Mutations in an antibody Fv against a bacterial BrnT family toxin

Target, a BrnT family toxin: MPLTFEWDANKARTNLAKHGIGFEEASTVFGDNLSLTILDPLHSEMEDRFVTIGTSHRGKLLVVVHTERGENMRIISARPARRREQKSYEEKTSEIQ

Starting Fv, numbered sequentially along each chain: VH: QVQLQESGPGLVKPSETLSLTCTVSGFSVSSYFWHWVRQAPGKGLEWLGVISADGSTYYNTPFTSRLTISVDTSKNQFSLKLSSVTAADTAVYYCAREFNSRFDHWGQGTLVTVSS VL: EIVLTQSPDFQSVTPKEKVTITCRASQSVSTEFHWYQQKPDQSPKLLIKHALTLESGIPSRFSGSGSGTDFTLTINSLEAEDAATYYCQQSYRYPWTFGQGTKLEIK

All structures and effects described here were computed from predictions of the complex, not measured.

1. The first candidate combined light-chain Q27→I and E32→K. Q27 had only grazed target I96, whereas E32 lay against target T37 and I38 and hydrogen-bonded to the I38 backbone. The pair was predicted to be strongly deleterious relative to the starting design, which remained the running best. No reliable pose emerged. Reversing the charge at the more engaged position was a plausible cause, but the mutations were not separated.

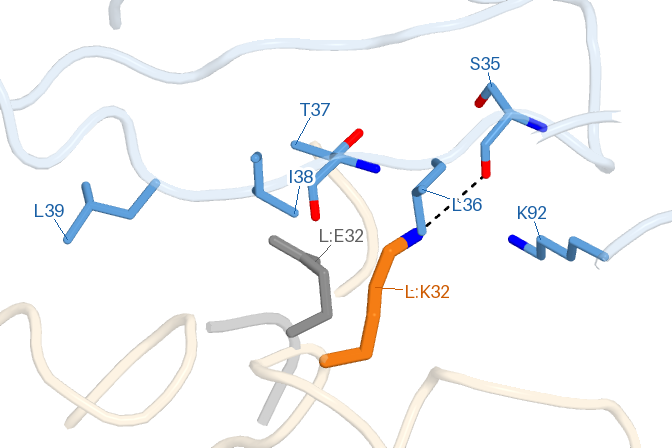
Light-chain E32→K near target T37, I38 and K92, with the old side chain gray, the new one orange and target residues blue. In every panel, a dashed line is a polar contact in that particular model; the description keeps to bonds found in a majority of the models.

2. Light-chain Y94→F removed the hydroxyl from a CDR-L3 tyrosine that touched target L34 and K92, hydrogen-bonded to the target N33 backbone and shared a main-chain hydrogen bond with K92. The prediction was strongly deleterious. The complex could not be modelled with confidence, suggesting that a purely nonpolar ring suited this site poorly.

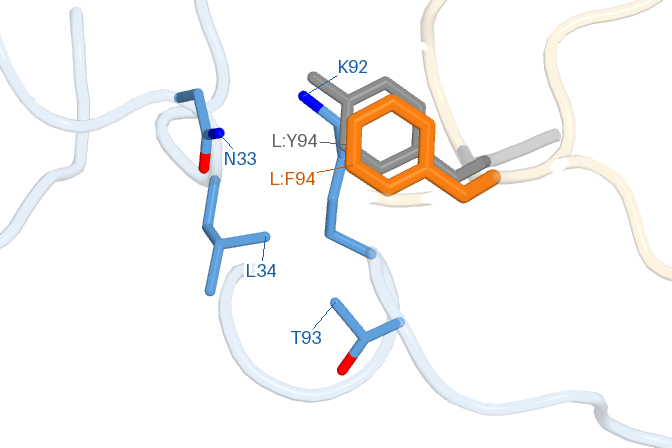
Light-chain Y94→F with target N33, L34, K92 and T93.

3. In light-chain R93→N, asparagine replaced an arginine that formed a salt bridge with target E91, hydrogen-bonded to its backbone and rested on target K92 and I96. This too was predicted to be strongly deleterious. Without a dependable pose, the likeliest explanation was that asparagine lacked the reach and charge to engage E91.

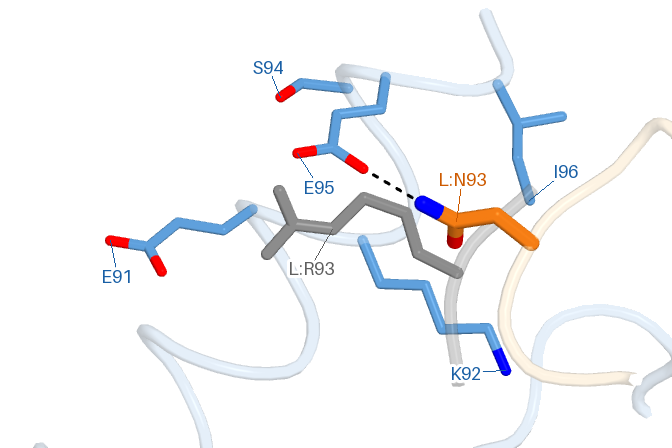
Light-chain R93→N with target E91, K92 and I96.

4. Light-chain Y94→Q put a flexible amide in place of the tyrosine contacting target N33, L34 and K92. It was predicted to be neutral and was not kept. Q94 merely brushed N33, and several heavy-chain contacts disappeared, but light-chain E32 gained a salt bridge to target K92, while light-chain Y92 and H50 met target K92 and T37, respectively. These gains may have offset the losses.

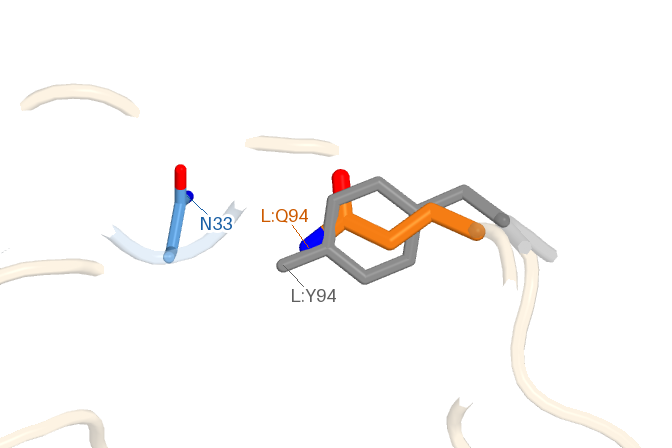
Light-chain Y94→Q beside target N33, with the old binder laid onto the new pose.

5. Light-chain Y94→L exchanged the same tyrosine, with its hydrogen bond to target N33, for a branched hydrocarbon. A strongly deleterious effect was predicted, and the binder's placement became uncertain. Since glutamine was tolerated while phenylalanine and leucine were not, polarity seemed to matter more here than an aromatic ring.

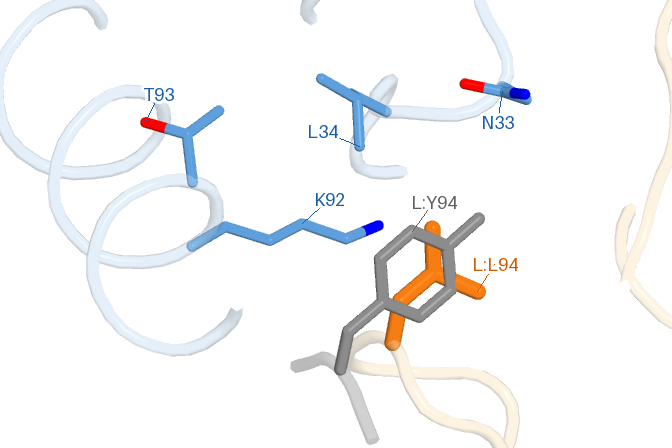
Light-chain Y94→L with target N33, L34 and K92.

6. Heavy-chain F33→L was paired with light-chain S91→Y. F33, in CDR-H1, had covered target F30, G31, D32 and N33, while S91 scarcely reached target K92. Together they were predicted to be strongly deleterious. No trustworthy structure showed whether the loss of the flat ring, crowding by the new tyrosine or both were responsible.

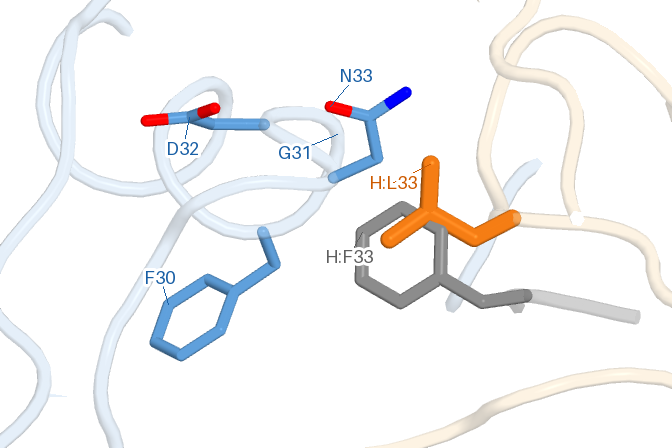
Heavy-chain F33→L with target F30 through N33.

7. This candidate joined heavy-chain F33→N, at the ring covering target F30 through N33, with light-chain T53→L, at a CDR-L2 threonine hydrogen-bonded to target D48. The predicted effect was neutral, leaving the running best unchanged. The asparagine touched only target N33, the leucine contacted target D48 and F50, and heavy-chain F99 reached target E71. Broader packing by leucine could have masked a cost of losing the ring.

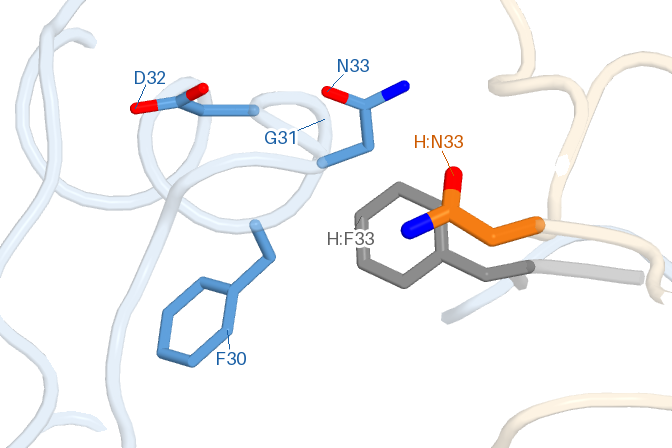
Heavy-chain F33→N with target F30 through N33.

8. Heavy-chain F33→Y added a hydroxyl to the ring lying over target F30 through N33. The mutation was predicted to be strongly deleterious and yielded no reliable pose. As the smaller asparagine had been tolerated in a pair, the site may have lacked room for a longer side chain.

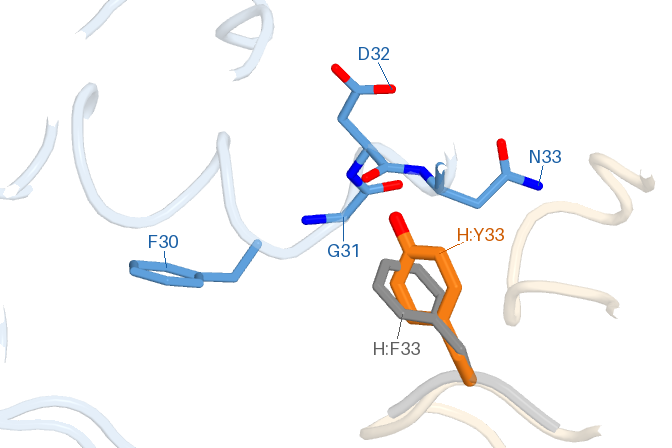
Heavy-chain F33→Y laid onto the earlier design's pose, beside target F30 through N33.

9. Heavy-chain N100→D changed a CDR-H3 amide that hydrogen-bonded to target E68. In the prediction it was strongly deleterious. New contacts could not be assigned, but replacing a hydrogen-bond donor with a carboxylate probably set two negative charges against each other.

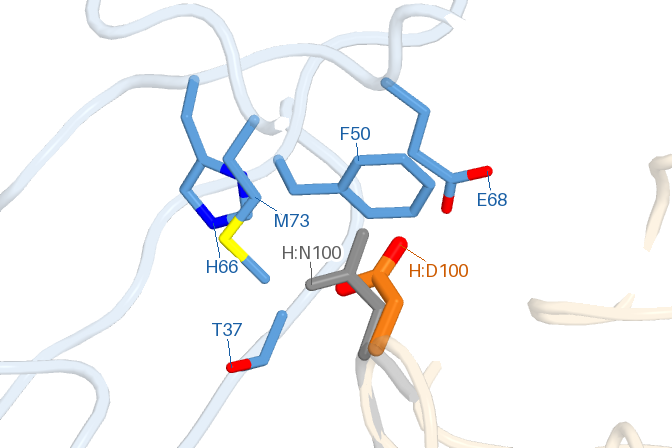
Heavy-chain N100→D laid onto the earlier design's pose, near target H66, E68 and M73.

10. Light-chain R93→K and Y94→F altered both the arginine paired with target E91 and the tyrosine bonded to target N33. The combination was predicted to be strongly deleterious, with no credible pose. Y94→F had done similar damage alone, so the result said little about lysine except that it provided no rescue.

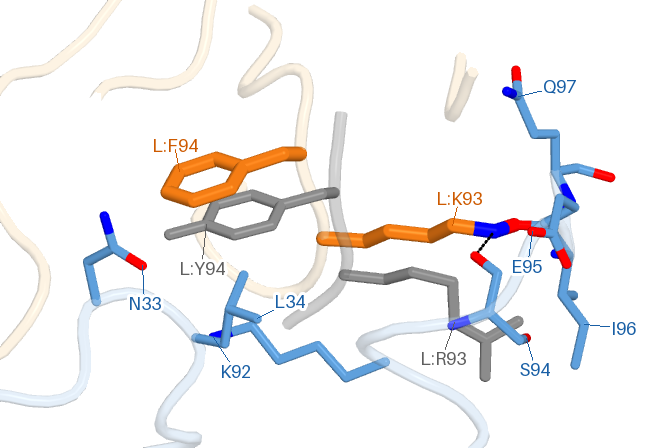
Light-chain R93→K and Y94→F with target N33, L34, K92 and I96.

11. Heavy-chain N100→T placed a small, uncharged side chain where asparagine had bonded to target E68. Predicted to be neutral, it was not carried forward. T100 lay against target T37 instead, and other contacts shifted, with light-chain E32 trading its packing on target I38 for a salt bridge to target K92. The E68 hydrogen bond thus appeared dispensable, supporting charge as the problem with aspartate.

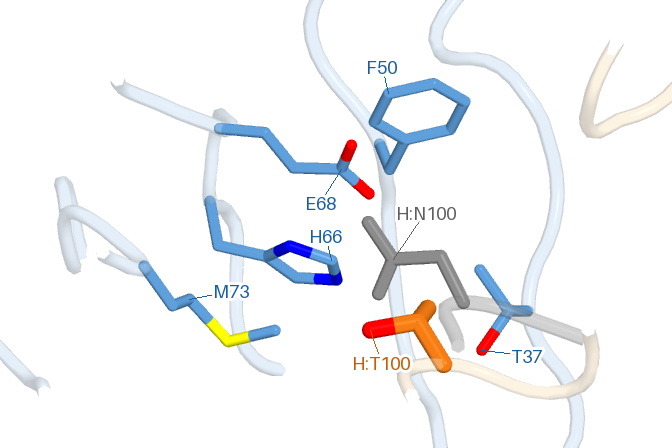
Heavy-chain N100→T with target T37, E68 and M73.

12. Heavy-chain S52→F and light-chain S30→Y enlarged two serines with marginal contacts, the former with target G31 and N33 and the latter with target I38. The pair was predicted to be beneficial, and this candidate became the running best. F52 rested on target N33, while Y30 packed against target L36 and hydrogen-bonded to target E91. Light-chain E32 gained the salt bridge to target K92, although heavy-chain S56 and Y58 lost contacts. The rings probably filled space that serine left open, but neither could be credited alone.

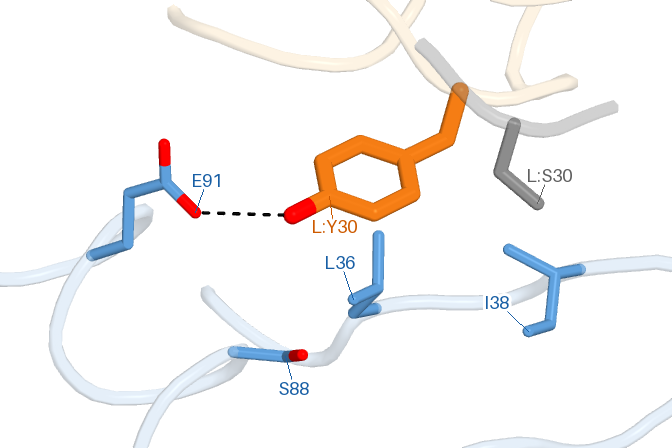
Light-chain S30→Y with target L36, I38, S88 and E91.

13. Light-chain T53→L was next made alone, at a threonine that in the running best touched target D48 without a hydrogen bond. A beneficial effect was predicted, and the mutation was kept. Leucine retained the D48 contact and reached target L39 and F50, while light-chain H50 shifted from target T37 to L39. A larger nonpolar side chain likely covered this hydrophobic patch on the target's strands more fully.

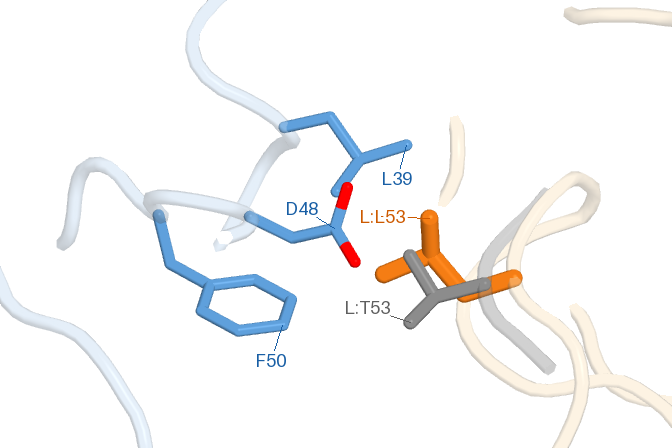
Light-chain T53→L with target L39, D48 and F50.

14. Light-chain E32→W replaced a glutamate that now touched target L36 and T37, hydrogen-bonded to the T37 backbone and paired with target K92. It was predicted to be strongly deleterious and was dropped. The pose was unreliable, but a bulky indole could not have kept the salt bridge and may have crowded the strand. The earlier pair containing E32→K was also consistent with a preference for an acid here.

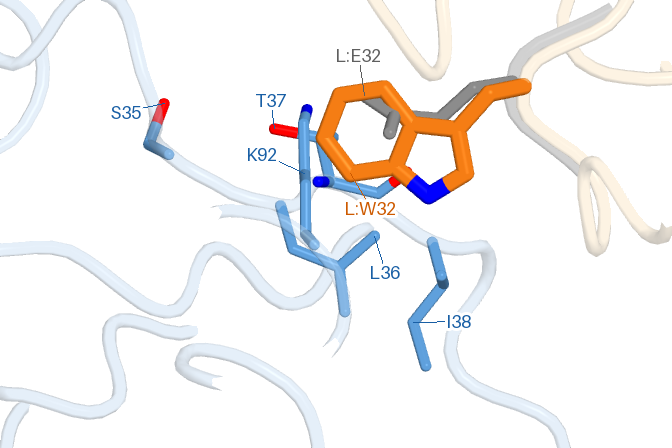
Light-chain E32→W laid onto the earlier design's pose, near target L36, T37 and K92.

15. Heavy-chain S101→K lengthened a CDR-H3 residue that had only skimmed target T37. The mutation was predicted to be beneficial and joined the running best. Lysine hydrogen-bonded to target S35, through both backbone and side chain, and to T37, while light-chain Y94 gained packing against target N33. Reaching these oxygens apparently outweighed the nearby positive charge of target K92.

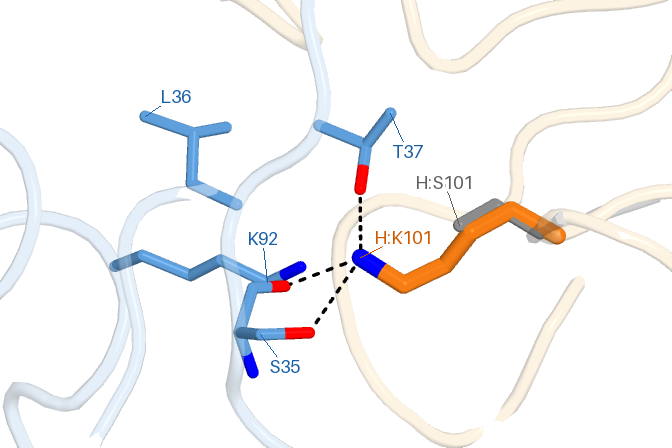
Heavy-chain S101→K with target S35, T37 and K92.

16. Heavy-chain Y32→H shortened a CDR-H1 aromatic residue that hydrogen-bonded to the backbone of target E71. The prediction was neutral, so tyrosine stayed. Histidine lost that bond and settled against target L3, perhaps exchanging one modest contact for another.

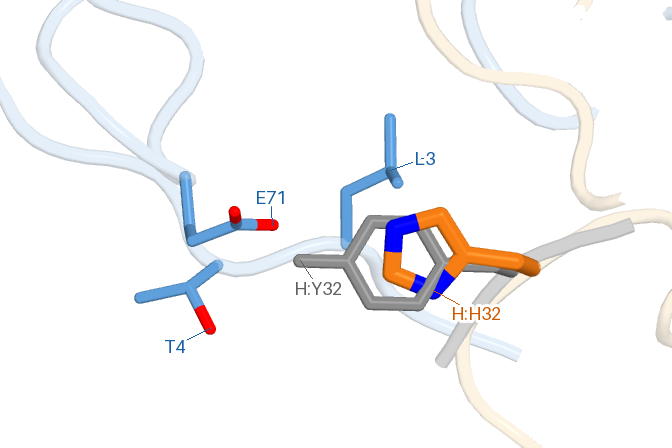
Heavy-chain Y32→H with target L3, T4 and E71.

17. Light-chain H50→M substituted a flexible, nonpolar side chain for the CDR-L2 histidine lying against target L39 and F50. It was predicted to be neutral and was not adopted. Methionine kept both contacts and added target T37, suggesting that either residue covered the patch adequately.

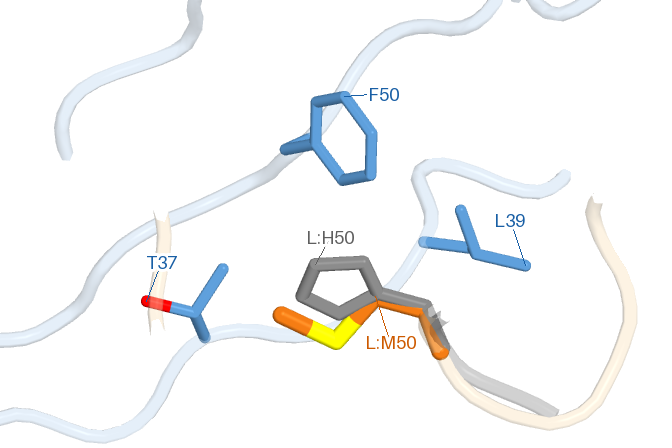
Light-chain H50→M with target T37, L39 and F50.

The best design overall was candidate 15, carrying heavy-chain S52→F and S101→K with light-chain S30→Y and T53→L. Together these mutations were predicted to be strongly beneficial relative to the start, and the interface was modelled with confidence.

Final Fv: VH: QVQLQESGPGLVKPSETLSLTCTVSGFSVSSYFWHWVRQAPGKGLEWLGVIFADGSTYYNTPFTSRLTISVDTSKNQFSLKLSSVTAADTAVYYCAREFNKRFDHWGQGTLVTVSS VL: EIVLTQSPDFQSVTPKEKVTITCRASQSVYTEFHWYQQKPDQSPKLLIKHALLLESGIPSRFSGSGSGTDFTLTINSLEAEDAATYYCQQSYRYPWTFGQGTKLEIK

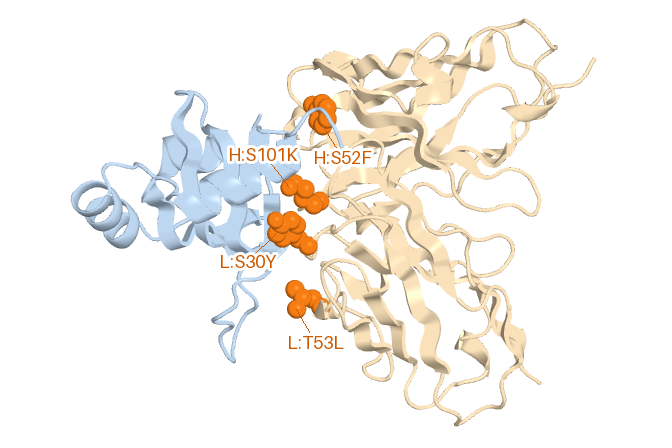
The whole final complex, with the target pale blue, the binder pale orange and side chains that differ from the start as orange spheres.

The predictions favored a binder that covered the target's strand from L36 to L39 and the neighbouring F50. This meant leucine at light-chain 53, histidine or methionine at light-chain 50, and a long hydrogen-bond donor, lysine, at heavy-chain 101 to reach target S35 and T37. Aromatic residues at light-chain 30 and heavy-chain 52 were favored as a pair.

Around that patch, the predictions favored complementary polar groups: glutamate at light-chain 32 facing target K92, arginine at light-chain 93 beside target E91, a polar tip at light-chain 94, and uncharged asparagine or threonine at heavy-chain 100. Heavy-chain R102 and light-chain K49 formed modelled salt bridges with target E68, as did heavy-chain R97 with target E71, though none was varied.

The changes to avoid, on these predictions, were an acid at heavy-chain 100, a nonpolar side chain at light-chain 94, shortening light-chain R93 to asparagine, and extra bulk at light-chain 32 or heavy-chain 33. Larger side chains fared best where a small residue had made little contact, while at closely engaged positions even adding or removing a hydroxyl could be strongly deleterious.